# Side-chain swaps in a minibinder against Ceratobasidium glutathione peroxidase

Target, glutathione peroxidase from Ceratobasidium: MILRPALISTALRARPLRSTTSSFILSSFATSSSGPTEYQKRQMGAKETVEAAIAGHKVVVFSKSYCPYCKAAKARIGELDVADVDIYELDEREDGAEIQAYLLDKTKQRTVPNIFISQTHIGGSDDLQAALRKGTVQELLAK

Starting minibinder, 66 residues: EILNEYQKAIFYYLKENTPGQTDKSAIKFIRAFRKGEADENEISFILKYAKKNRLNPKEFLYQLKQ

Structure prediction before any mutation:
Amino acid sequence: MILRPALISTALRARPLRSTTSSFILSSFATSSSGPTEYQKRQMGAKETVEAAIAGHKVVVFSKSYCPYCKAAKARIGELDVADVDIYELDEREDGAEIQAYLLDKTKQRTVPNIFISQTHIGGSDDLQAALRKGTVQELLAK
Amino acid sequence: EILNEYQKAIFYYLKENTPGQTDKSAIKFIRAFRKGEADENEISFILKYAKKNRLNPKEFLYQLKQ
Repeated sequence: MILRPALISTALRARPLRSTTSSFILSSFATSSSGPTEYQKRQMGAKETVEAAIAGHKVVVFSKSYCPYCKAAKARIGELDVADVDIYELDEREDGAEIQAYLLDKTKQRTVPNIFISQTHIGGSDDLQAALRKGTVQELLAK
Repeated sequence: EILNEYQKAIFYYLKENTPGQTDKSAIKFIRAFRKGEADENEISFILKYAKKNRLNPKEFLYQLKQ
């Protein structure tokens, strides 16, 4: 077996990325002797972030910056000439894991890309291609 | 970043088969895999390379983590 060597021109110097996007986490279930834990507050904030994104934008892509299928989906979406596209790079957000967990609960899809068009869950990259072939994406974008 | 032979192979494969793949994001992919942060899609992408090149998939994944 012969592996093809790759040219590596530059060492990766990336620091861990922290999401600087803040959401106000507004919740108290004040029926107990203590309020919600920090974990529960982060999960509530992730739900609010996801639902606001889906409600507020024509196309929403939950993504990771290094994911090849995410790059393919974003390129394909870029060809659609849609102005209202919002992309959430979960590997670059502090709440990325919580967002991904909420998306799994909401959609039964653990993976990225996780794509919504006009509040409709499309799925991943293969699902996007199938929806494009069927004209479903174009119908949703016309709404 | 110093990559072993197996990691270099995936780096090159990413660059050839991903639109807009940069050196930096390809290194991020390899780092995420080594940290156990890759999801099923990233692992499937690696296994496509292994299948295309008739590599043992378990051995290839093991070497990529080194």

The site centres on the target's Ser65, Tyr66 and Cys67 loop and the following helix, which carries Pro68, Tyr69 and Lys71. Target Lys64, Asp91, Glu92, Thr111 and Val112 flank it. All structures and outcomes here are computed, not measured, and real binding may differ.

Each step modifies the template, the best design so far.

## Step 1: Ser25Glu

Binder Ser25, in helix 2, hydrogen-bonds to target Lys71. The prediction rates Ser25Glu as highly beneficial. Glutamate forms a salt bridge with Lys71 and lies against target Tyr66, whose backbone gains a hydrogen bond from binder Gln21. Longer reach and complementary charge probably both help. This becomes the template.

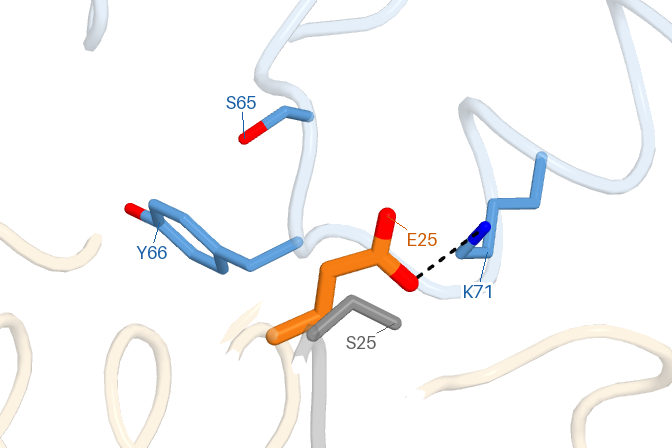
Ser25Glu, with the old side chain gray, the new one orange, and target Ser65, Tyr66 and Lys71 blue. Here and below, any dashes link polar atoms that lie close in one sampled model; only those that persist from model to model count as bonds in the text.

## Step 2: Lys15Leu and Asp39Gln

Binder Lys15, in helix 1, has no lasting target contact; loop residue Asp39 touches target Thr111 and hydrogen-bonds to the Val112 backbone. With both swaps in place, predicted binding stays about level. Leu15 remains unengaged, while Gln39 keeps aspartate's contacts and adds a hydrogen bond to target Gln100. Lost bonds to target Lys64 and Ser65 may offset this. The template stands.

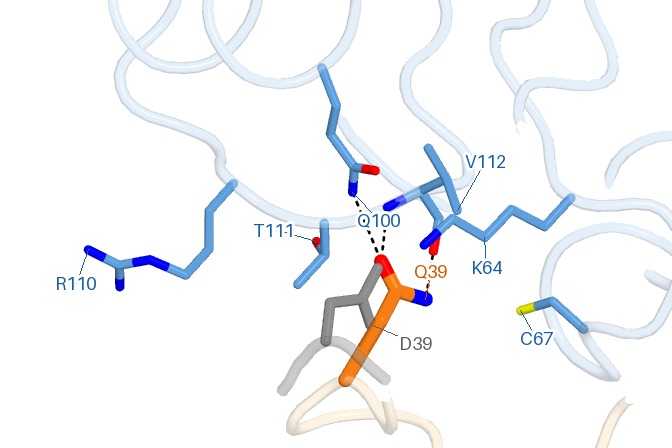
Asp39Gln beside target Gln100, Thr111 and Val112.

## Step 3: Asp39Gln

Binder Asp39, against target Thr111 and Val112, now changes alone. In the presence of Asp39Gln, modelled binding appears greatly diminished. No reliable placement emerges, and the swap is dropped. Leu15 apparently compensates in step 2, though contacts do not explain how.

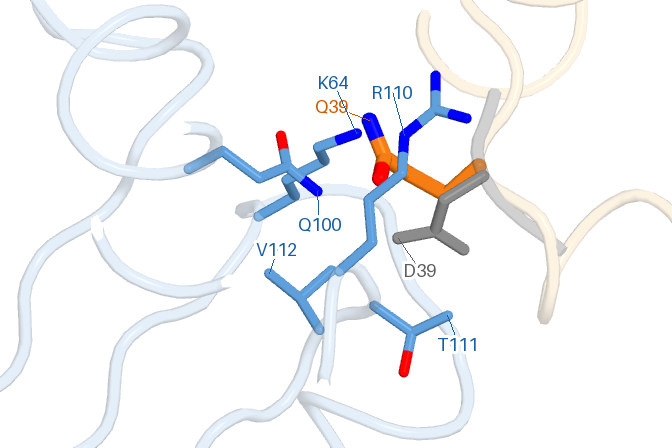
Asp39Gln laid onto the earlier pose, near target Thr111 and Val112.

## Step 4: Gln21Phe and Glu25Asp

The binder's loop residue Gln21 and helical Glu25 both engage target Tyr66 and Lys71. Predicted affinity for this pair is compromised. Phe21 touches both, plus target Pro68, but cannot make glutamine's hydrogen bond. The shorter Asp25 keeps the salt bridge but leaves Tyr66. Either loss could matter, and neither swap is kept.

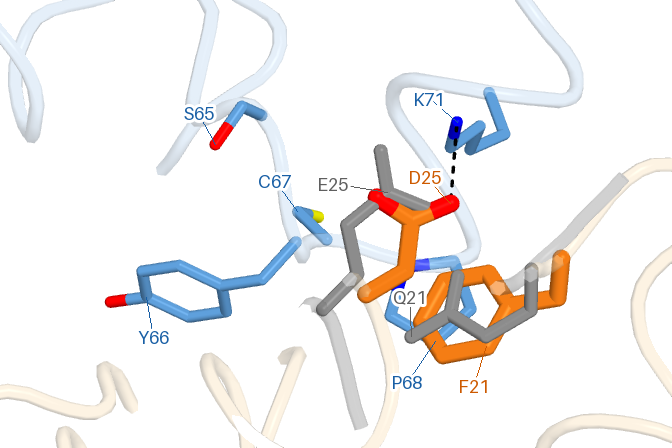
Gln21Phe and Glu25Asp with target Tyr66, Pro68 and Lys71.

## Step 5: Gln21Glu

Binder Gln21 hydrogen-bonds to the target's Tyr66 backbone and rests against Lys71. Our model suggests that Gln21Glu severely hinders recognition. Glu21 only grazes those residues, and binder Glu25 loses Tyr66. A carboxylate cannot donate that hydrogen bond and may repel Glu25. The template keeps glutamine.

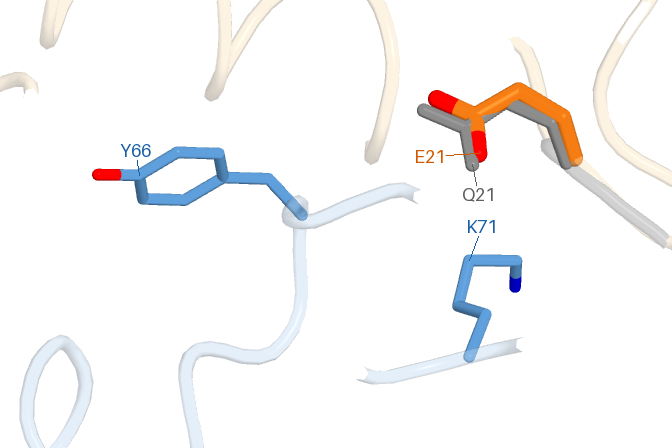
Gln21Glu near target Tyr66 and Lys71, with the old binder laid onto the new pose.

## Step 6: Lys28Phe

Binder Lys28, in helix 2, hydrogen-bonds to target Ser65, lies against Tyr66 and forms salt bridges with Asp91 and Glu92. The computed verdict on Lys28Phe is detrimental. Phenylalanine retains only Tyr66, and the binder also loses its bonds to target Lys64. The bulky ring may unsettle neighbouring contacts. Lysine stays.

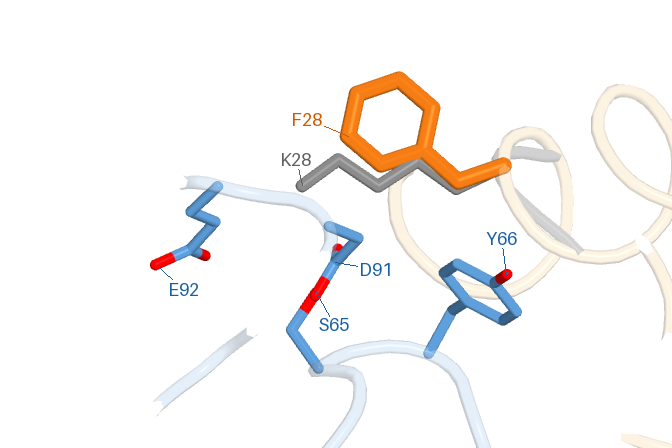
Lys28Phe with target Ser65, Tyr66, Asp91 and Glu92.

## Step 7: Gln21Met and Asp39Gln

Binder Gln21 contacts target Tyr66 and Lys71, while Asp39 meets target Thr111 and Val112. With both swaps in place, predicted binding rises. Met21 rests on Lys71, which gains a hydrogen bond from the binder's Gly20 backbone. Gln39 keeps aspartate's contacts and adds packing against Val112. Since Asp39Gln alone fares badly, its effect seems to depend on context; Met21 is not tested alone. Both enter the template.

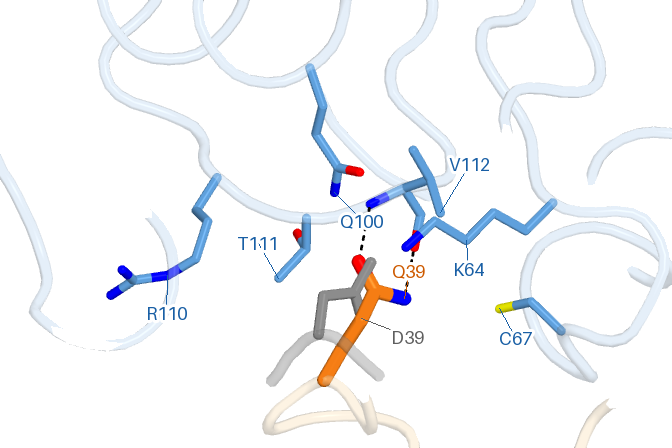
Asp39Gln with target Cys67, Thr111 and Val112.

## Step 8: Phe45Met

Binder Phe45, in helix 3, covers target Pro68 and Tyr69. With Phe45Met present, modelled binding appears essentially unaffected. Methionine keeps Pro68, while binder Asn41 and Glu42 gain contacts with Tyr69, so an aromatic ring seems dispensable here. The template retains phenylalanine.

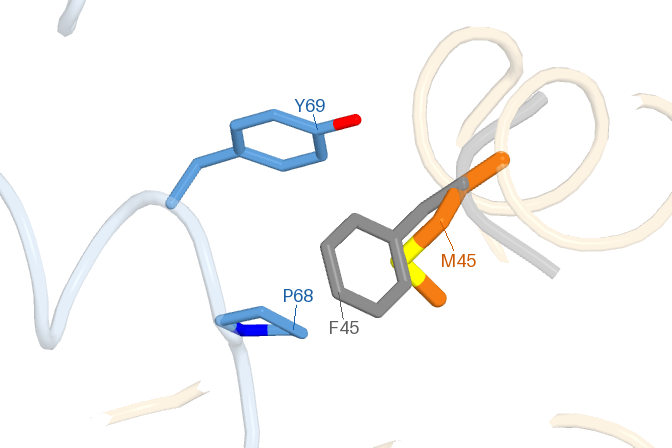
Phe45Met near target Pro68 and Tyr69, with the old binder laid onto the new pose.

## Step 9: Met21Gln and Phe29Arg

Binder Met21 touches target Lys71; Phe29, in helix 2, sits against target Tyr66 and Pro68. Expected affinity for this pair is severely compromised. The binder cannot be placed with confidence, and both swaps are discarded. Arginine may suit the nonpolar patch poorly, but restoring Gln21 also recreates the unfavourable combination of step 3.

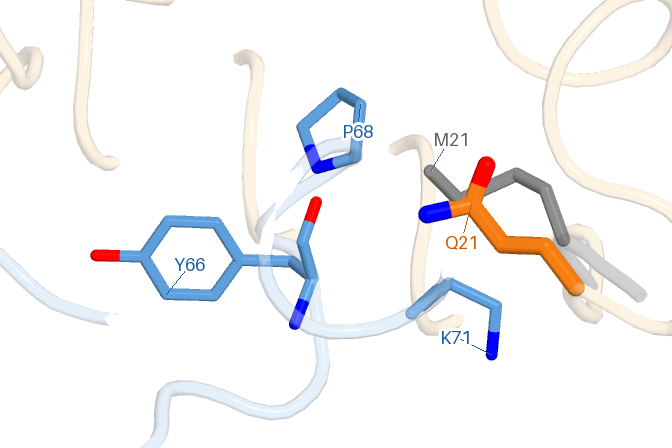
Met21Gln laid onto the earlier pose, near target Tyr66, Pro68 and Lys71.

## Step 10: Leu14Thr and Lys28Glu

Binder Leu14, in helix 1, grazes target Pro68; Lys28 engages target Ser65, Tyr66, Asp91 and Glu92. Our model suggests that the pair hardly affects recognition. Thr14 remains marginal. Glu28 keeps Tyr66 but loses the salt bridges and sits near the like-charged Asp91. New contacts, including a hydrogen bond from binder Lys48 to target Tyr69, may compensate. The template is unchanged.

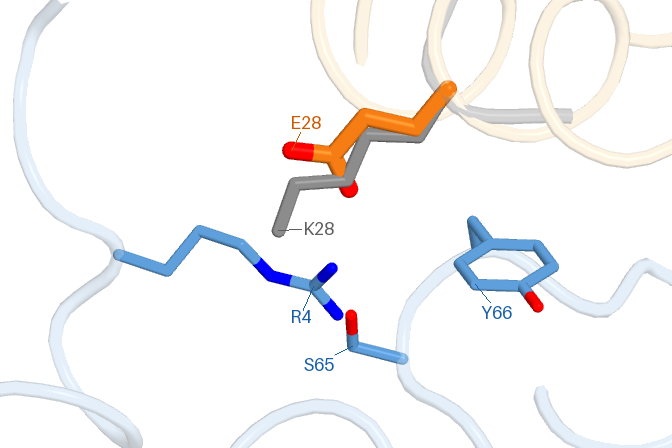
Lys28Glu near target Arg4, Ser65 and Tyr66, with the old binder laid onto the new pose.

## Step 11: Glu40Gln and Glu42Arg

In binder helix 3, Glu40 brushes target Arg110 and Glu42 touches target Cys67. The prediction rates this variant as highly detrimental. It has no dependable pose and is dropped. Making the binder more positive near target Lys64 and Arg110 may be unfavourable, though neither swap is isolated.

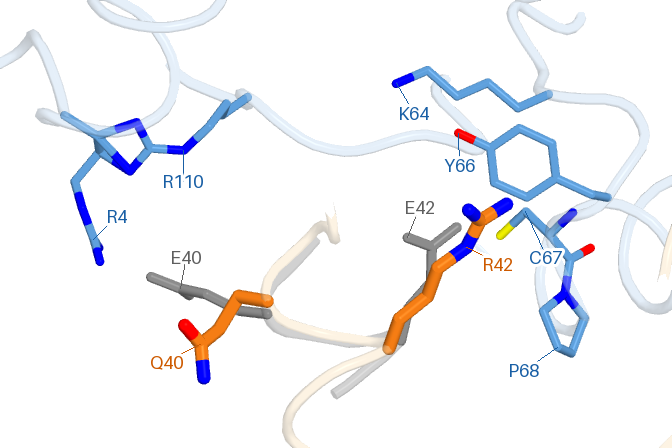
Glu40Gln and Glu42Arg laid onto the earlier pose, near target Lys64, Cys67 and Arg110.

## Step 12: Gly20Tyr and Met21Phe

The binder's Gly20 backbone hydrogen-bonds to target Lys71, which Met21 also touches. With both swaps in place, predicted binding falls sharply. The binder's position becomes uncertain. Adjacent rings may crowd the loop, or it may need glycine's backbone freedom. Neither swap is kept.

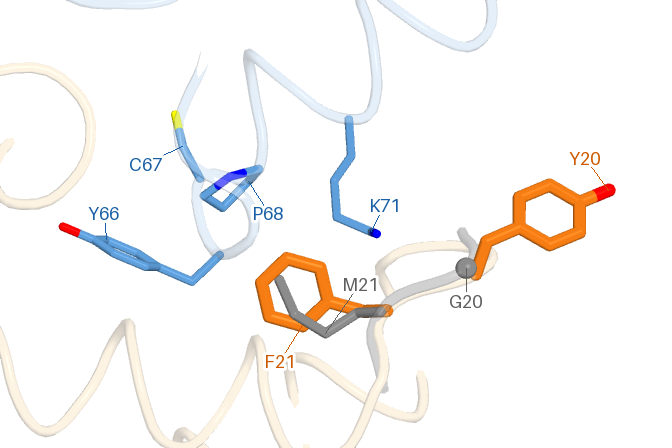
Gly20Tyr and Met21Phe laid onto the earlier pose, near target Tyr66, Pro68 and Lys71.

## Step 13: Ala32Lys

Binder Ala32, in helix 2, sits against target Tyr66. In the presence of Ala32Lys, computed binding appears much diminished. Lys32 still touches Tyr66, but binder Lys28 loses its bonds to target Ser65 and Glu92. Another long, positive side chain one turn away plausibly displaces it. Alanine stays.

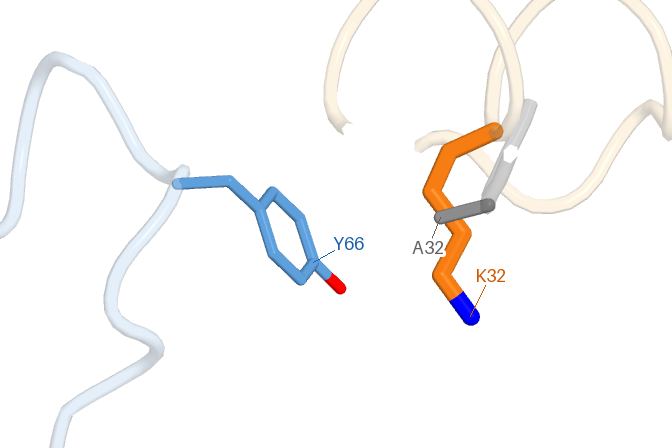
Ala32Lys beside target Tyr66.

## Step 14: Gln39His

Binder Gln39 lies against target Thr111 and Val112, hydrogen-bonding to the latter's backbone. Predicted affinity for Gln39His is badly compromised. Histidine gives up these contacts and bonds to target Lys64 instead. Its rigid ring probably cannot meet the backbone as aspartate or glutamine can. Glutamine stays.

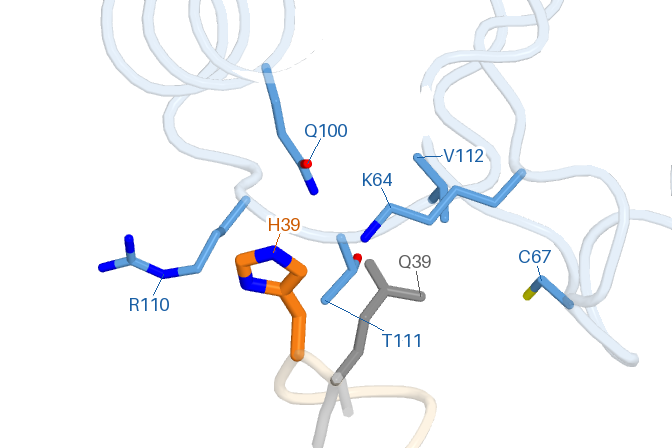
Gln39His with target Lys64, Thr111 and Val112.

## Step 15: Leu14Val and Glu25Leu

Binder Leu14 skims target Pro68; Glu25 touches target Ser65 and Tyr66 and pairs with Lys71. Our model suggests that these swaps hinder recognition. Val14 settles against Pro68, and Leu25 preserves the packing but loses the salt bridge. That loss is a likely cause, although Val14 is not separately tested and binder Lys28 also loses target Glu92. The template stands.

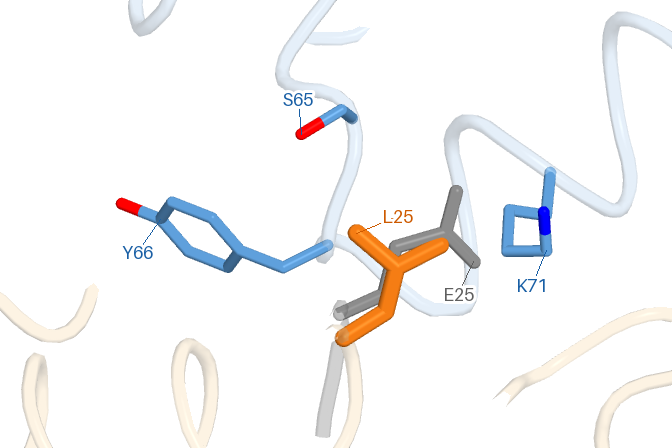
Glu25Leu with target Ser65, Tyr66 and Lys71.

## Step 16: Asp23Glu and Ala38Leu

Neither binder Asp23, in helix 2, nor loop residue Ala38 consistently touches the target. The computed verdict on this pair is beneficial. Glu23 remains unengaged, while Leu38 reaches target Tyr66. Binder Asn41 trades its hydrogen bond to target Val112 for one to Tyr69, and binder Glu25 and Phe45 lose their tyrosine contacts. Leucine's nonpolar cover of Tyr66 may explain the gain, but Glu23 could contribute. Both are carried forward.

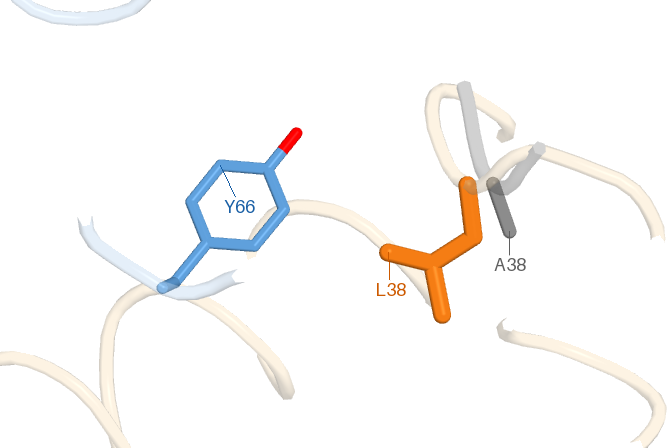
Ala38Leu beside target Tyr66.

## The resulting design

Best design overall: EILNEYQKAIFYYLKENTPGMTEKEAIKFIRAFRKGELQENEISFILKYAKKNRLNPKEFLYQLKQ

It carries Gln21Met, Asp23Glu, Ser25Glu, Ala38Leu and Asp39Gln. Its predicted binding is far better than the starting design's, and its interface is modelled with confidence.

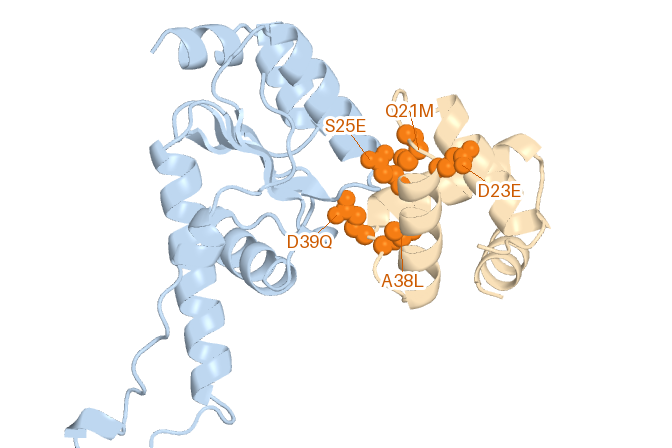
The final complex, with the target pale blue, the binder pale orange and side chains changed from the start as orange spheres.

## What this target wants

The predictions most clearly favor glutamate at binder position 25, opposite target Lys71. They also favor nonpolar cover for target Tyr66 and Pro68, supplied by binder Phe29, a small Ala32, Leu38, and phenylalanine or methionine at 45. Binder position 39 does best with a polar side chain that reaches the target's Val112 backbone, and glutamine improves the design only alongside Met21. Binder Lys28 complements target Asp91 and Glu92, although glutamate there is tolerated together with Thr14.

The predictions disfavor Glu21, Phe28, Lys32 and His39 in the binder. On the less certain evidence of paired swaps, they also discourage aromatics at 20 and 21, aspartate or leucine at 25, and replacing the acids at 40 and 42.